Q: The target is a DOMON-like domain-containing protein from Hyphomonadaceae.

Target sequence: MPVTPIHLLHHPAHSSQDVDRVCFAIARAGSGAQLRIDLSGDISSLALPDGSGGARRDELWQHTCFELFLRPDGADAYYEFNFAPNGDWAAYAFSAYRKDGRDLDSPAPIIRTEKTLETLSVFVHLPELPMREAARLGPSAVIESKTGGLSYWALHQPTDKPDFHAAENFKIKLD

Starting binder: NKMKDVLEKAEELMKILEKVDPEAFNLLVFAFLALGYEGLVDYLEQIAEYYKKEGDEEEAEKWSKAAEKLKKLIQ

A: All the structures and binding effects discussed here are computed, not measured.

Q: Is N26D+A34V+I47Y+W63Y expected to increase the binder's affinity for the target?

A: No, a large decrease is expected. In the starting binder, N26 grazes the target's N-terminus, A34 rests against target F123, I47 against I110 and H125, and W63 against H125. Tyrosine may be too bulky at 47, but the variant has no reliable placement, so the cause stays open.

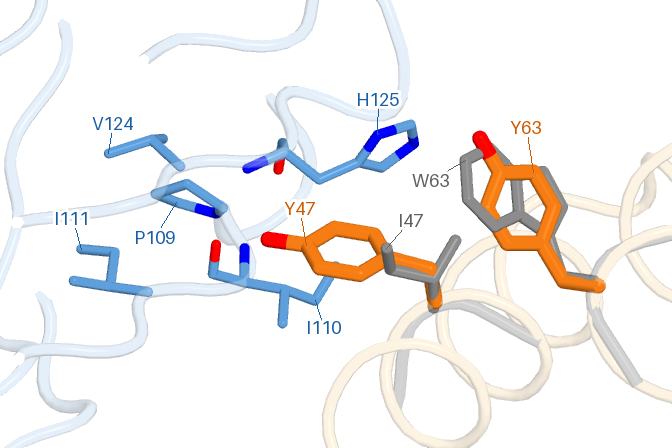
I47Y and W63Y are overlaid on the starting pose near target I110 and H125, with old side chains gray, new ones orange and target residues blue. The close-ups each come from a single predicted structure, whose polar contacts are dashed; a bond that most other predictions lack is treated as absent in the text.

Q: Should I expect D21E+A31S+L35F+I47E to boost binding?

A: No, expect a steep predicted decline. Binder D21 originally hydrogen-bonds to the backbone of target G30, while A31 meets target F123 and L35 meets R112. Making 31 and 47 polar could spoil greasy contacts, though the new complex is too uncertain to tell.

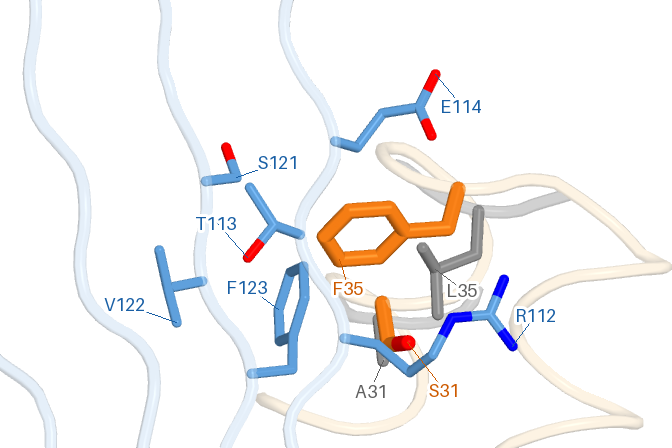
L35F and A31S are overlaid on the starting pose near target R112, E114 and F123.

Q: Would E23M+F30Y+D42E+Y50W be a gain or a loss for binding?

A: A large predicted loss, despite added contacts. Binder M23 settles against target R28, E42 forms a salt bridge with R112, W50 adds I110, and Y30 stays on R36. However, binder Y51 loses its hydrogen bond to the backbone of target P127. These changes don't readily explain so large a drop.

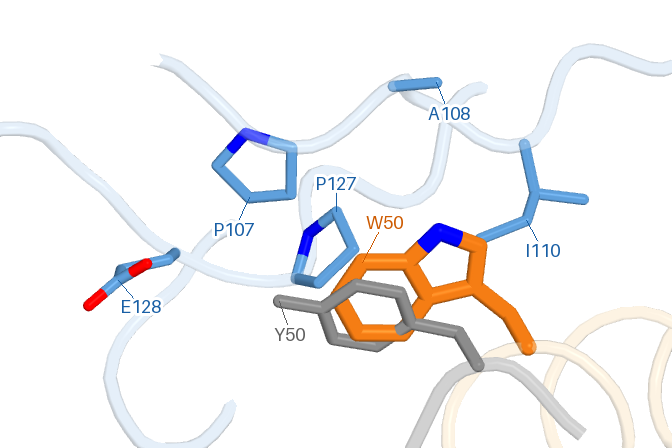
Y50W is shown with target P107, I110 and P127.

Q: Is K15L+N26D+L27F+I47A expected to raise affinity?

A: No, a sharp decrease is expected, with no dependable pose. Binder K15 has no lasting target contact, but L27 nestles among target V3, A25 to A27, Q34 and L35. A ring could crowd that spot, while alanine at 47 could leave a gap beside target I110.

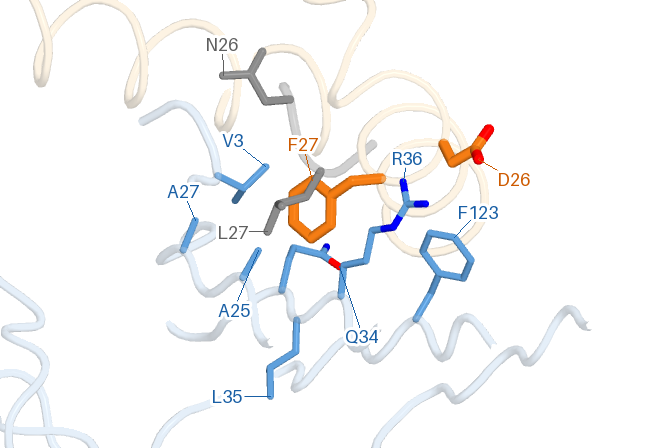
L27F and N26D are shown with target V3, A25, Q34 and L35.

Q: Should I expect L27I alone to boost binding?

A: Yes, a large boost is predicted, and this becomes the current lead. In helix 2, the new isoleucine gives up target V3 and A27 but reaches R36. Binder L35 gains target E114 and F123, and binder Y50 gains I110, although Y51 loses its backbone hydrogen bond. Isoleucine branches closer to the main chain than leucine, which may seat the helix better against the target's strands.

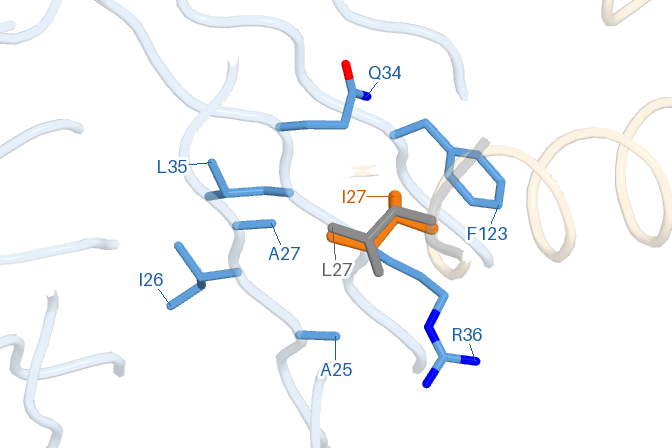
L27I is shown with target A25, I26, Q34, L35 and R36.

Q: Would N26E be a gain or a loss?

A: Neither, by prediction, so the lead stands. Where the binder's asparagine only skims the target's N-terminus, the longer glutamate leans on P2 and hydrogen-bonds to the backbone of V3. A bond at this edge may do little more than replace one to water.

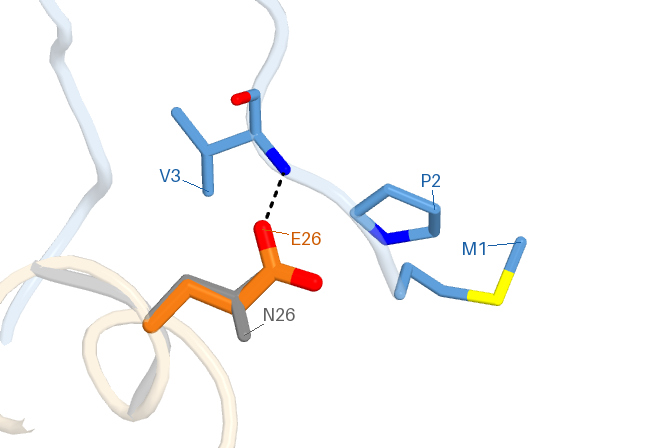
N26E is shown with target M1, P2 and V3.

Q: Is N26F+I27L+Y50V+Y51F expected to increase affinity?

A: No, a large decrease is expected. Binder F26 finds no stable partner, V50 no longer reaches target P107, and F51, lacking a hydroxyl, loses the hydrogen bond to H125. Leucine at 27 gives up target R36, and binder L35 leaves F123. Undoing L27I probably contributes, since that replacement helps alone.

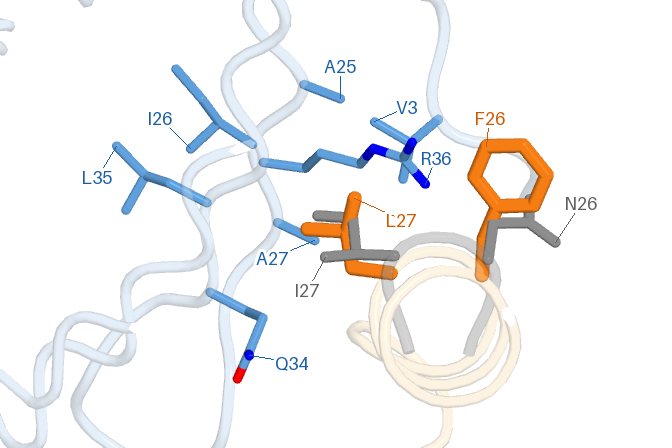
I27L and N26F are shown with target V3, A27, Q34 and R36.

Q: Should I expect E18L+A24R+F30M+G39A to strengthen binding?

A: No, the prediction falls steeply and yields no trustworthy pose. In the lead, E18 stays off the target, A24 adjoins target Q34, F30 lies along R36, and G39 brushes R112. Positions 24 and 39 may lack room for larger residues.

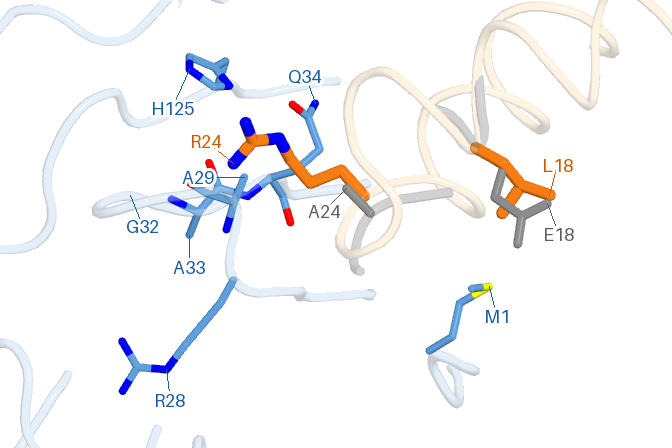
A24R and E18L are overlaid on the lead's pose near target R28, A29 and Q34.

Q: Would A34V be a gain or a loss?

A: Neither one is predicted, and the lead is unchanged. Valine keeps alanine's contact with target F123 and extends to E114 and S121, but binder D42 loses the salt bridge to target R112 that it has in the lead. The effects may cancel.

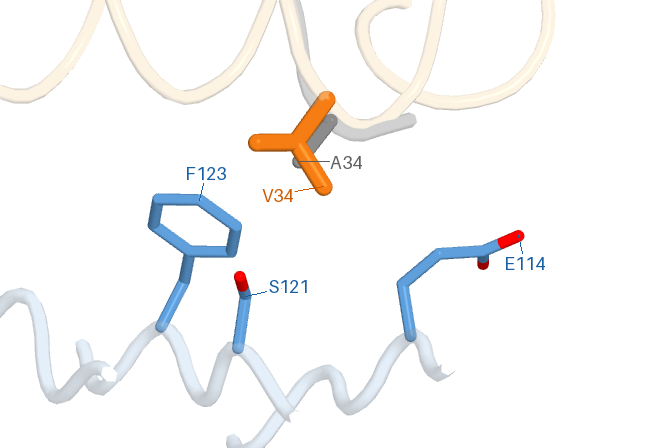
A34V is shown with target E114, S121 and F123.

Q: Is A34N+G39Q+D42W+Y50I expected to improve affinity?

A: No, a large decrease is expected. Binder Q39 gains a hydrogen bond to target R112, but W42 trades the salt bridge there for simple packing. I50 falls short of target P107, binder L35 loses E114, and N34 sets a polar amide against F123. Losing the charge pair and the ring at 50 could both matter.

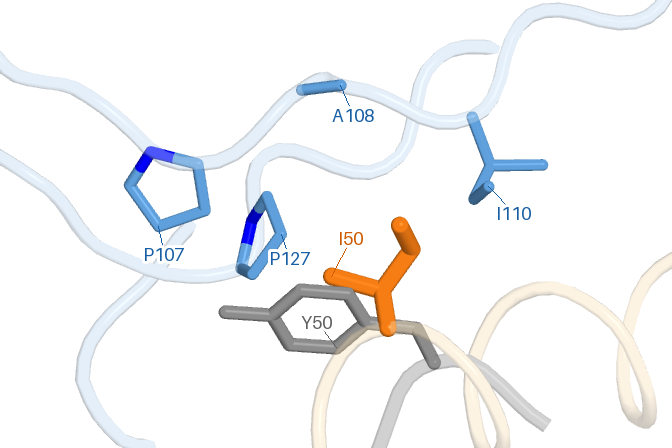
Y50I is shown with target P107, I110 and P127.

Q: Should I expect F25V+F30T+A34F+G39I to boost binding?

A: No, expect a severe drop in predicted binding, with the binder's placement unresolved. Its F25 has no regular target contact and may instead support the fold. Threonine removes the ring beside target R36, while the bulkier residues at 34 and 39 might collide with F123 and R112.

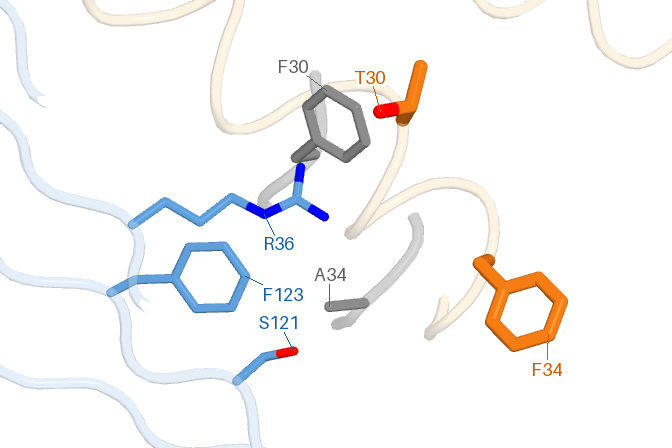
F30T and A34F are shown with target R36, S121 and F123.

Q: Would A31E+G39S+Q46L+I47K be a gain or a loss?

A: A heavy predicted loss, again without a credible pose. In the lead, A31 touches target F123, and Q46 and I47 both touch I110. Burying charges at 31 and 47 against these hydrophobic partners is a plausible cost, though neither replacement is isolated.

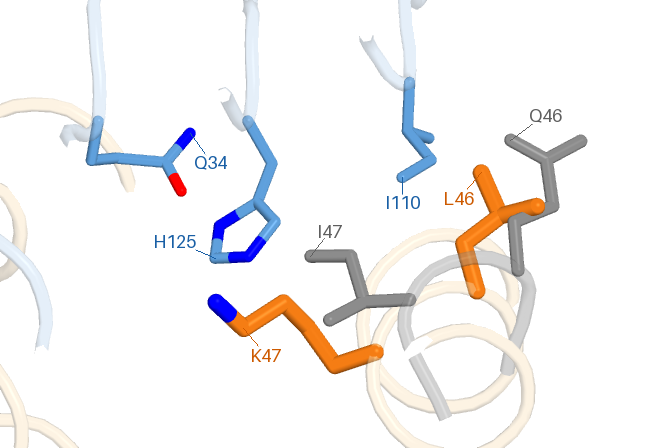
I47K and Q46L are overlaid on the lead's pose near target Q34, I110 and H125.

Q: Is N26E+A34V+Q46K+W63Y expected to increase affinity?

A: Yes, an increase is expected, and all four replacements join L27I in the current lead. Binder E26 and V34 make the same contacts as they do singly, K46 draws back from target I110, and Y63 takes over tryptophan's contact with H125. Elsewhere, binder D21 regains its bond to the target's G30 backbone, I27 reaches V3, and F30 reaches D38. N26E and A34V are each neutral alone, so the benefit may come from the other two or from the combination.

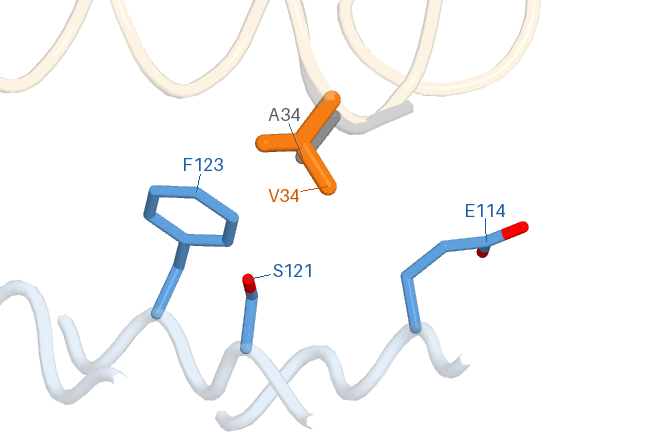
A34V is shown in this variant with target E114, S121 and F123.

Q: Should I expect E26Y+F30V+A31I+Y51L to boost binding?

A: No, a large decline is predicted. Binder Y26 loses the hydrogen bond to target V3, V30 loses D38, and L51 gives up its bonds to H125 and P127. I31 still meets target F123. Binder Y50 gains a bond to the A108 backbone, but I27 leaves V3 and G39 loses a backbone bond to R112. The losses at 51 are a plausible contributor.

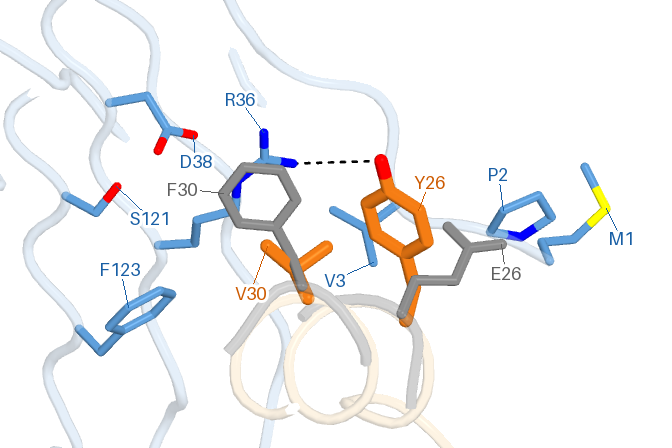
F30V and E26Y are shown with target P2, V3, R36, D38 and F123.

Q: Would E26D+I27M+K46Q+Y63W be a gain or a loss?

A: A large predicted loss. Binder D26 keeps the bond to target V3, Q46 returns to I110, and W63 stays on H125. However, M27 loses target I26, binder F30 loses D38 and F123, and G39 loses its bond to R112. Flexible methionine may seat the helix less well, but the reversals at 46 and 63 could also count.

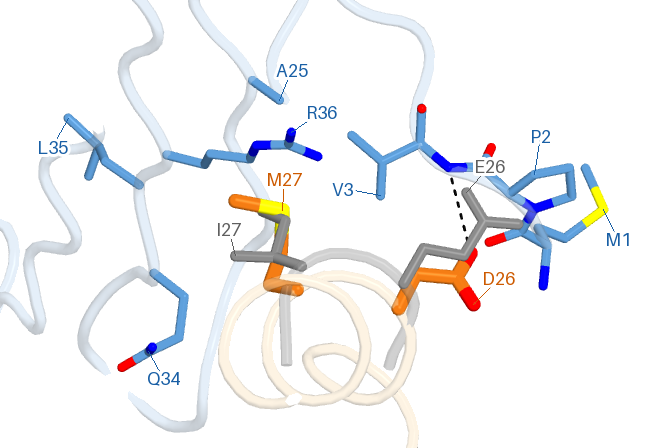
I27M and E26D are shown with target P2, V3, A25, Q34 and R36.

Q: Is K19E expected to increase affinity?

A: No, essentially no change is expected, so the lead keeps K19. Neither side chain at this helix 1 position engages the target consistently, which may explain why reversing the charge is tolerated. Binder D21 loses its bond to target G30 without apparent cost.

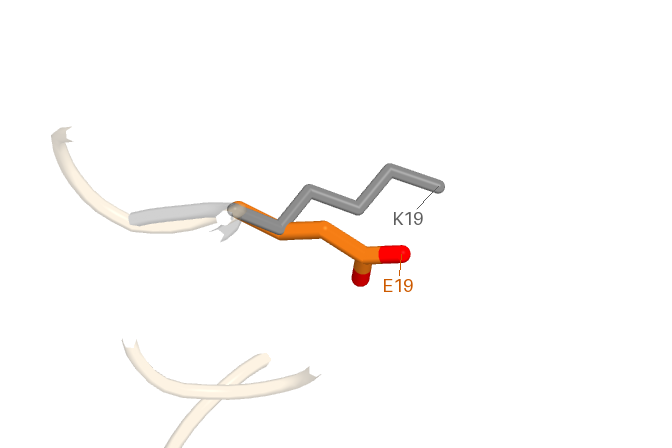
K19E is shown with no target residue close enough to draw.

Q: Which design comes out best, and what does this target want from a binder?

A: The best carries N26E+L27I+A34V+Q46K+W63Y, with a confidently modelled interface and far better predicted binding than the start.

Final binder: NKMKDVLEKAEELMKILEKVDPEAFEILVFAFLVLGYEGLVDYLEKIAEYYKKEGDEEEAEKYSKAAEKLKKLIQ

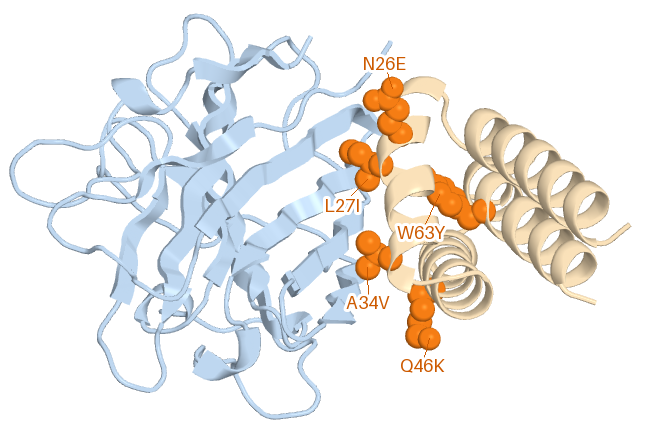
The whole final complex shows the target in pale blue, the binder in pale orange and the changed side chains as orange spheres.

The predictions favor helices 2 and 3 lying across the target's strands. The clearest preference is isoleucine over leucine at binder position 27, against target A25, I26 and Q34 to R36. Around target F123, the favored binder has aromatic F30, small A31, alanine or valine at 34, and aliphatic L35.

In helix 3, it keeps G39 and acidic D42 beside target R112, and hydrophobic I47 against I110 and H125. Binder Y50 spans target P107, I110 and P127, while Y51 hydrogen-bonds to H125 and P127. Binder Y43, never varied, bonds to target Q34 and the H125 backbone. E26, K46 and Y63 are favored only as part of a combination.

The predictions argue against charges at 31 and 47, bulk at 24 and 39, and removing the rings at 30, 50 and 51, though these warnings all come from variants with several replacements. Extra contacts alone don't ensure better predicted binding.